# Fitting a minibinder to a bacterial CinA-like protein

This site on a bacterial CinA-like protein poses a mixed chemical problem. An extended N-terminal segment exposes backbone groups that need hydrogen-bond partners, while neighboring helices set acidic side chains beside nonpolar patches. A 74-residue minibinder has to accommodate both surfaces.

Target sequence: MNTAPLKNPALSASSGDSGESIQALASLLKNRGLTISVAESCTGGLLASMLTELAGSSAYFVAGVVAYANPAKTAFLGVPPDLIERNGAVSAEVAAAMAEGILRKTGSDLALSITGIAGPDGGTTEKPVGTVYLGLADCNGSSAKLLQLSGSRNNIRILSATSAMEWAIHHLATAPNKLKR

Starting binder: PRRDEPLEVLRARRLPDPDSDDPDRYVLIILVRIGDRAAAGVAAVVNGRGRLDVLDYELDVEVDDGVVRLRYVD

Predicted complex (target, then binder):
Amino acid sequence: MNTAPLKNPALSASSGDSGESIQALASLLKNRGLTISVAESCTGGLLASMLTELAGSSAYFVAGVVAYANPAKTAFLGVPPDLIERNGAVSAEVAAAMAEGILRKTGSDLALSITGIAGPDGGTTEKPVGTVYLGLADCNGSSAKLLQLSGSRNNIRILSATSAMEWAIHHLATAPNKLKR
Amino acid sequence: PRRDEPLEVLRARRLPDPDSDDPDRYVLIILVRIGDRAAAGVAAVVNGRGRLDVLDYELDVEVDDGVVRLRYVD
Repeated sequence: MNTAPLKNPALSASSGDSGESIQALASLLKNRGLTISVAESCTGGLLASMLTELAGSSAYFVAGVVAYANPAKTAFLGVPPDLIERNGAVSAEVAAAMAEGILRKTGSDLALSITGIAGPDGGTTEKPVGTVYLGLADCNGSSAKLLQLSGSRNNIRILSATSAMEWAIHHLATAPNKLKR
Repeated sequence: PRRDEPLEVLRARRLPDPDSDDPDRYVLIILVRIGDRAAAGVAAVVNGRGRLDVLDYELDVEVDDGVVRLRYVD
């Protein structure tokens, strides 16, 4: 049947939704000849793992960096130490800087970053467990997105990575076809 | 690619967009089977119309009253 009901979005840690997002993003990147790199903290390499799940992922995936400690964010991604000191590592500013950093280091067309508090410890009143910032960067600049997630440490990590991929899909689907240069 | 293989929409869902709640402009992930192959693709929908590129096919997307329909592009 060439029809189906449209489902409303749901934020859940479903392996089925994750797999569809991986395939969709991979297809979009391949069809446009675009490359992607990622910078991760709390997800520990899970986003890079998802992006490389499909055979042929070398066509679009350039590199992933896990910058778990704050000095690693500076050393590997060029995040200014003063930015981390002023805003904390879990912030819009650091997420954007992480994405800008990996974009610059790799020459990719698109970059994603993730920094957040997966728990069960490490939250504060102002930034509770489940506070996650995503970064996105391309030749036109960078931006950040705040997520307020719930669940186990593993659920928060999975939702963070899946949301980053879905943001990239939305970004590419609504942007001009020519991101290169 | 052949334009007469059966099309089956297996699943269609709207991506959330925190920057917009526009009911007339949104992004779908669509899982489709074309003949004996299945894959997921992306369509930007404007006023119930969009385009899906998947498995080297280009398909028209129509959304009407909460139902997603696919057709081969002419």

Every structure here is computed, and each verdict on binding is a prediction drawn from the modeled interface, with nothing measured. Each variant is compared with the baseline, the best design so far. Mutations are always in the binder, and target residues are marked as such.

## A12→V and L70→V

Problem: Binder A12 and L70 make backbone hydrogen bonds with target K7 and N2, respectively. What happens with valine at both positions?

Solution: The pair is predicted to be tolerated, without gain, so the baseline stands. V70 keeps its backbone pairing with target N2, but V12 only grazes target A4 and L6. Binder positions 12 and 14 lose their backbone bonds to target K7, and R13 loses its salt bridge to target E20. Relief of a like-charge approach between binder R11 and target K7 may partly compensate.

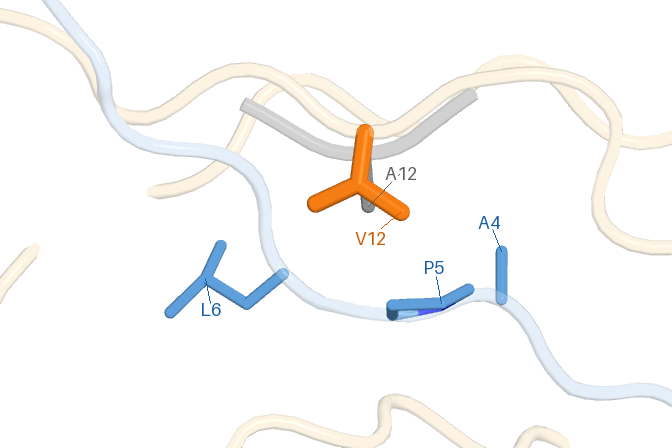
A12→V is shown with target A4, P5 and L6, with the old side chain gray, the new one orange and target residues blue. Each close-up shows one of several predicted models, with close polar atoms joined by dashes; the text counts only contacts that most of the models share.

## P16→E

Problem: Binder P16, in a loop, rests against target P9. How does a flexible, acidic side chain fare here?

Solution: The predicted effect is positive, and E16 joins the baseline. It makes only slight contact with target P9, so the contacts do not explain the gain. Removing proline's backbone constraint may let the loop settle better.

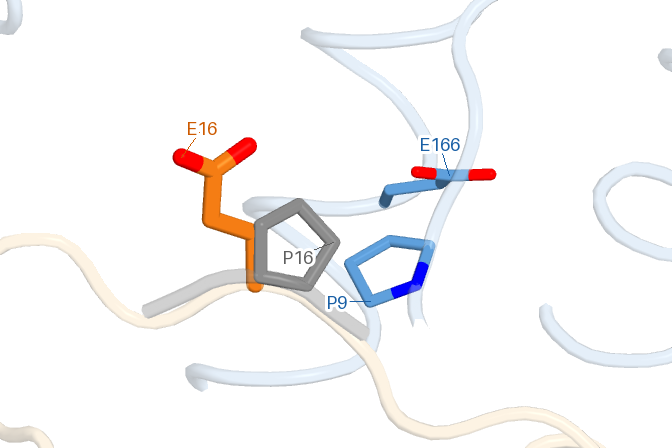
P16→E is shown with target P9 and E166.

## R13→Q and R69→P

Problem: Binder R13 forms salt bridges with target E20 and E166 and a hydrogen bond with target S21, while R69 lies against target T3. What follows from replacing both arginines?

Solution: The pair is predicted to be severely damaging and is discarded. No reliable bound arrangement emerges. Glutamine cannot form salt bridges, and proline tends to disrupt strands, so either mutation could be responsible.

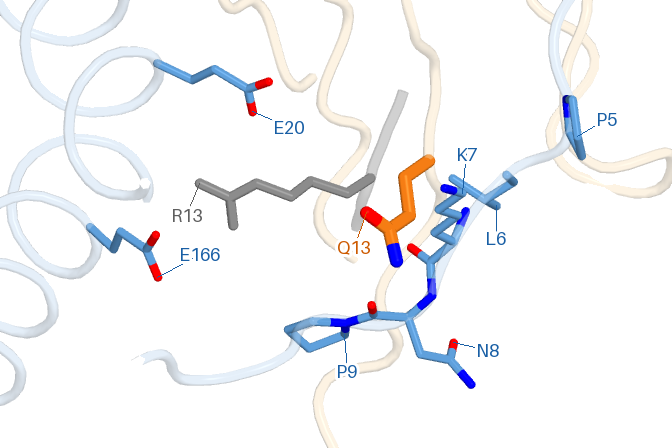
R13→Q, overlaid on the earlier design's pose, is shown with target residues including K7, E20 and E166.

## V67→R

Problem: Binder V67 sits in a strand, against target T3. What does a long, charged side chain do there?

Solution: The change is computed to be neutral, and V67 stays. R67 hydrogen-bonds to target T3 and leans on target A4, apparently an even trade for valine's packing.

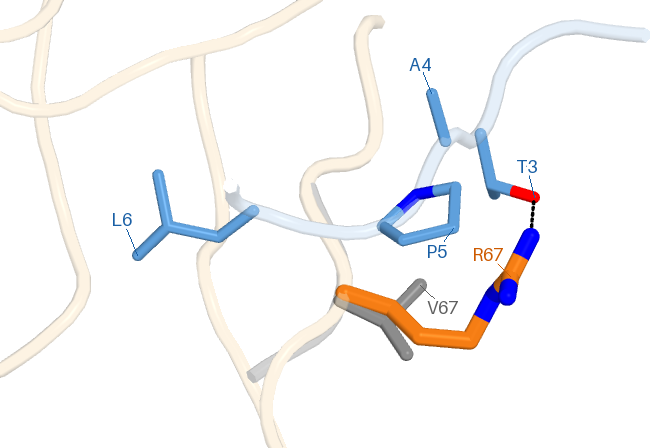
V67→R is shown with target T3, A4, P5 and L6.

## R13→V

Problem: Binder R13 reaches target E20, S21 and E166 from a strand. Can valine, a natural strand former, take its place?

Solution: The predicted effect is strongly negative, so R13 remains. The model finds no convincing placement for this variant. With no second mutation involved, the result suggests that arginine's charge and reach anchor the binder between the target's glutamates.

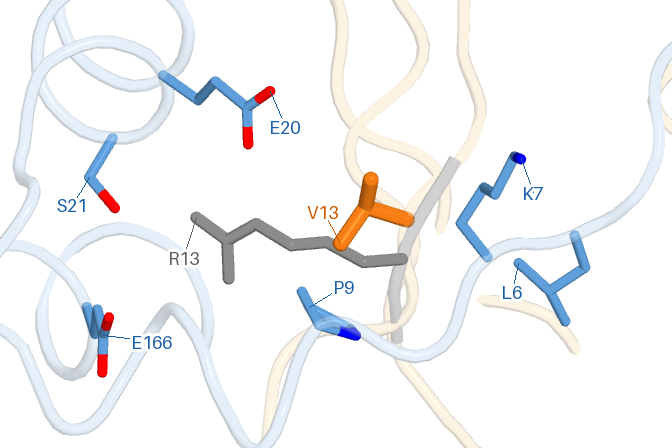
R13→V is shown with target residues including E20, S21 and E166.

## V67→F

Problem: Does an aromatic ring change matters where binder V67 meets target T3?

Solution: The mutation is predicted to be tolerated, with no advantage, and is not kept. F67 merely brushes target L6. Since valine, arginine and phenylalanine fare alike, this side chain probably contributes little.

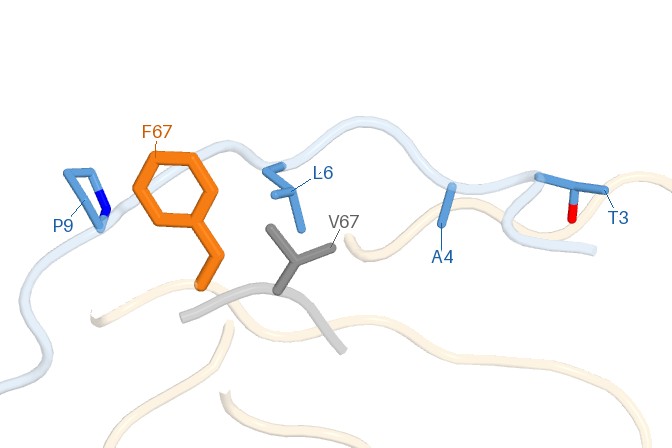
V67→F is shown with target T3, A4, L6 and P9.

## A39→S and D53→R

Problem: Binder A39 lies just within reach of target Q23, and D53 skims target S27 and N31. What comes of adding a hydroxyl to one and reversing the charge of the other?

Solution: Together they are computed to be favorable, and both enter the baseline. S39 stays at the fringe of target Q23. R53 packs against target N31 and makes backbone-mediated hydrogen bonds with target S27 and N31. Its reach offers a plausible explanation, although neither mutation is tested alone.

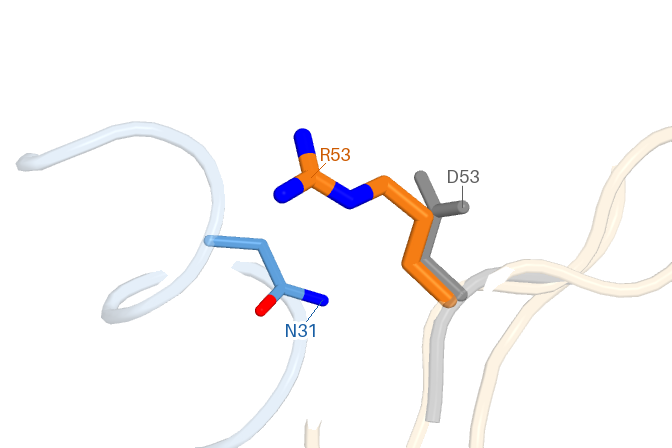
D53→R is shown with target N31.

## V27→A

Problem: Binder V27 nestles against H170 and A173 on a target helix. What if it shrinks to alanine?

Solution: The predicted effect is negative, and valine is retained. A27 has only faint contact with target H170, A173 and T174. Binder P18 now meets target K145, but this apparently cannot replace the lost nonpolar packing.

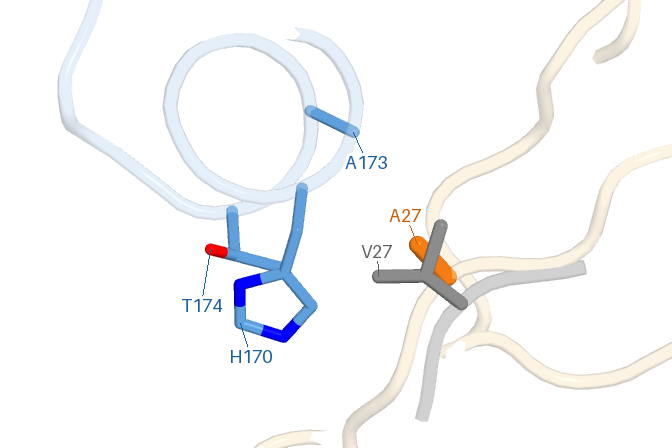
V27→A is shown with target H170, A173 and T174.

## V27→F and G41→K

Problem: Binder V27 covers target H170 and A173, while G41 hardly reaches target A24. How does the interface respond when both grow?

Solution: This combination is computed to be highly unfavorable and is dropped. The complex has no dependable pose. Crowding against the target helices is plausible, but the blame cannot be assigned to either mutation.

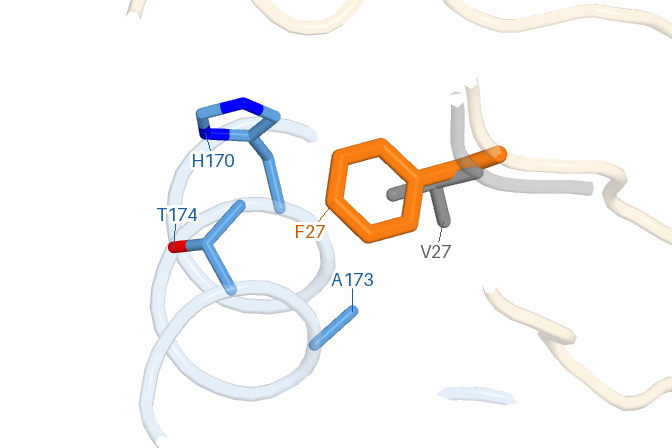
V27→F is shown with target H170, A173 and T174.

## G41→F

Problem: Binder G41 has no side chain and only glancing contact with target A24. What does phenylalanine do there on its own?

Solution: It is predicted to be damaging, so glycine stays. F41 presses on target S27, while binder A40 gains packing with target Q23 and a backbone hydrogen bond with target S27. Binder R53 loses its bond to that serine. Despite the added contacts, the ring may disturb a close fit between strand and helix.

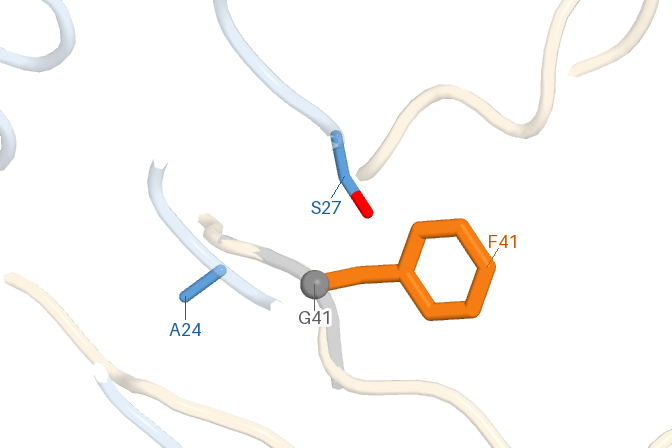
G41→F is shown with target A24 and S27.

## R13→Y and I29→V

Problem: Besides bonding with target E20, S21 and E166, binder R13 now lies along target K7 and S12. Binder I29 contacts target A24. Can tyrosine and valine fill these roles?

Solution: The predicted effect is sharply negative, and neither is adopted. No trustworthy pose is found. Tyrosine is large but uncharged, which fits the earlier losses at position 13, though the contribution of I29→V remains unknown.

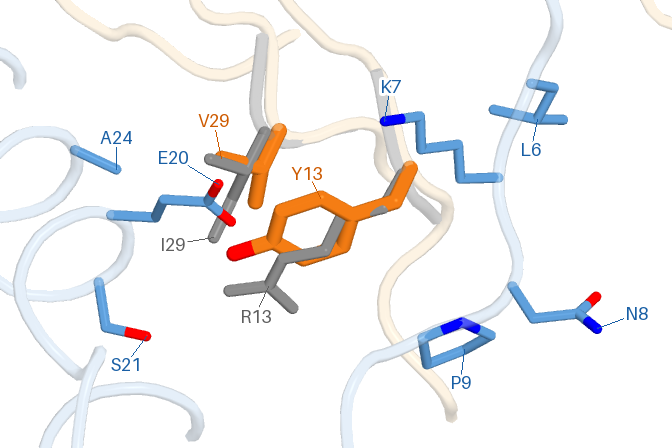
R13→Y and I29→V are shown with target residues including K7, E20, S21 and A24.

## L7→T

Problem: Binder L7 makes marginal contact with target M1 and N2. How does a smaller, polar residue compare?

Solution: Predicted binding is essentially unchanged, and L7 remains. T7 hydrogen-bonds to target N2, while binder L70 gives up a backbone bond to the same residue. The exchange may simply cancel out.

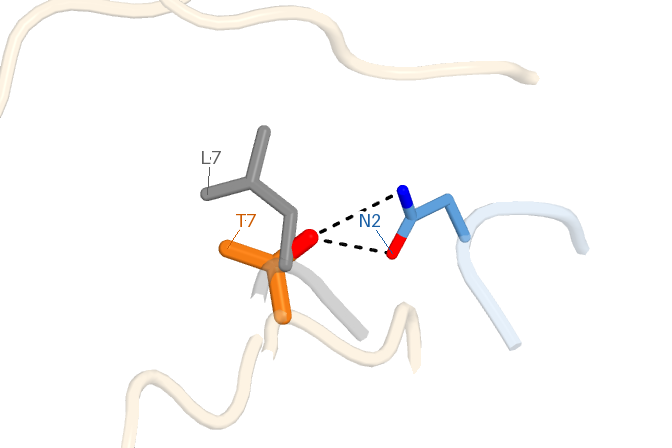
L7→T is shown with target N2.

## L7→F and R13→I

Problem: Binder L7 borders target M1 and N2, and R13 bridges target E20 and E166. What results from phenylalanine and isoleucine at these positions?

Solution: The pair is predicted to be very damaging, leaving the baseline intact. F7 gains packing and a backbone hydrogen bond with target N2, I13 rests on target P9, and several other contacts shift. The salt bridges from position 13 are gone. Given R13→V, that is the likeliest cause, although F7 is not tested separately.

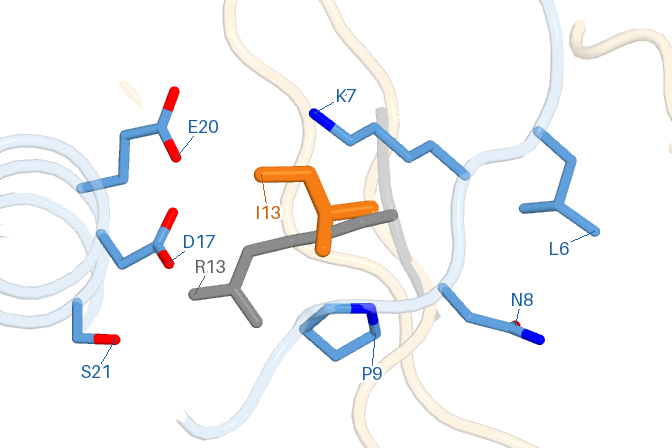
R13→I is shown with target residues including P9, D17, E20 and S21.

## L31→S

Problem: Binder L31 lies against the acidic target E20. What happens when serine replaces it?

Solution: The mutation is predicted to be advantageous and is carried forward. S31 hydrogen-bonds to target E20, and binder I29 replaces A40 in packing against that glutamate. The backbone bond of binder A40 moves from target Q23 to S27, while binder R53 loses its bond to target S27. A small hydroxyl probably suits the carboxylate better than leucine does, though the rearrangement may also contribute.

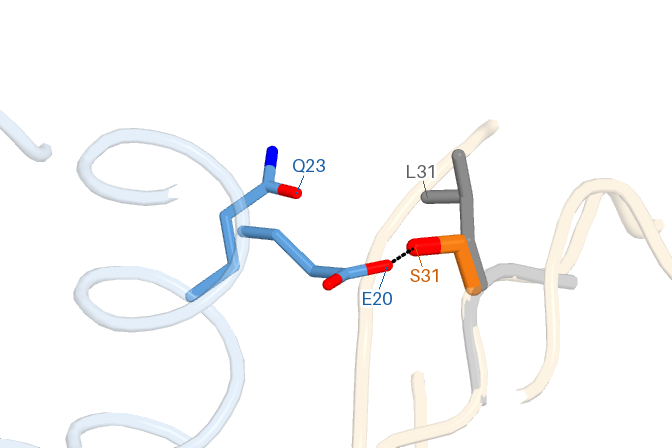
L31→S is shown with target E20 and Q23.

## G66→D

Problem: Binder G66, in a loop, pairs backbone to backbone with target L6. What does aspartate change?

Solution: The computed effect is negligible, and G66 stays. D66 keeps the same hydrogen bond, which plausibly needs no particular side chain.

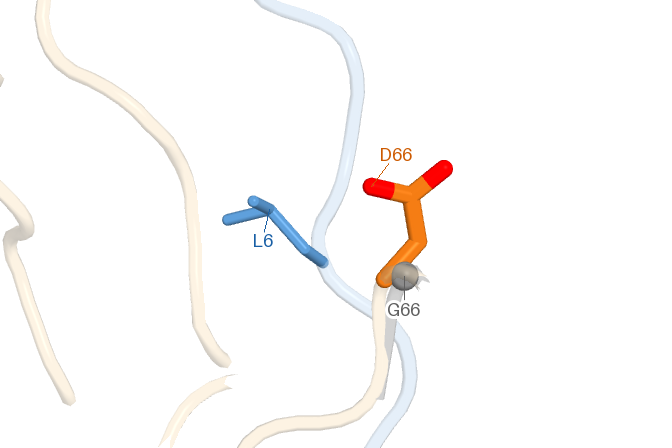
G66→D is shown with target L6.

## What this target wants from a binder

The best design carries P16→E, L31→S, A39→S and D53→R. It is predicted to bind far better than the start, and its interface is modeled with confidence.

Final binder: PRRDEPLEVLRARRLEDPDSDDPDRYVLIISVRIGDRASAGVAAVVNGRGRLRVLDYELDVEVDDGVVRLRYVD

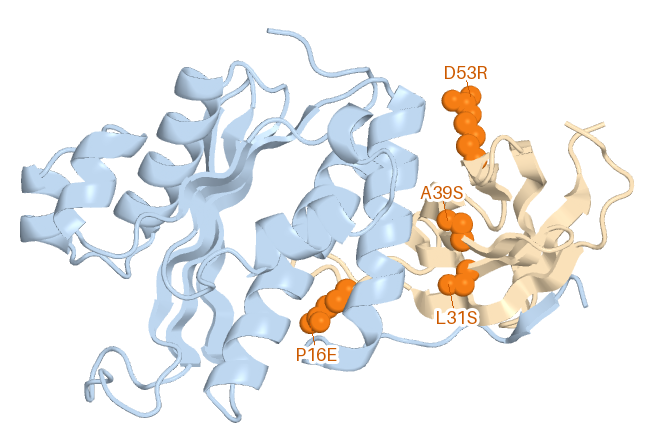
The final complex is shown with the target pale blue, the binder pale orange and side chains that differ from the start as orange spheres.

Above all, the predictions favor arginine at binder position 13, between target E20 and E166. Every variant lacking it fares far worse. Binder R11 adds salt bridges to target D17 and E20, and a small hydrogen-bonding residue at 31 suits that same glutamate.

Along the target helices, the models favor valine at 27 against target H170 and A173, and glycine over phenylalanine at 41. Binder L15, I29, A40 and V42 supply further nonpolar packing, though none is tested alone. Glutamate is preferred to proline at 16, and S39 and R53 are favored as a pair.

The target's N-terminal segment is held largely by backbone pairing with binder positions 9, 12, 14, 66, 68 and 70. Single mutations nearby, at 7, 66 and 67, make little predicted difference. The changes to avoid, according to these predictions, are removing the arginine at 13, shrinking the side chain at 27 and adding bulk at 41.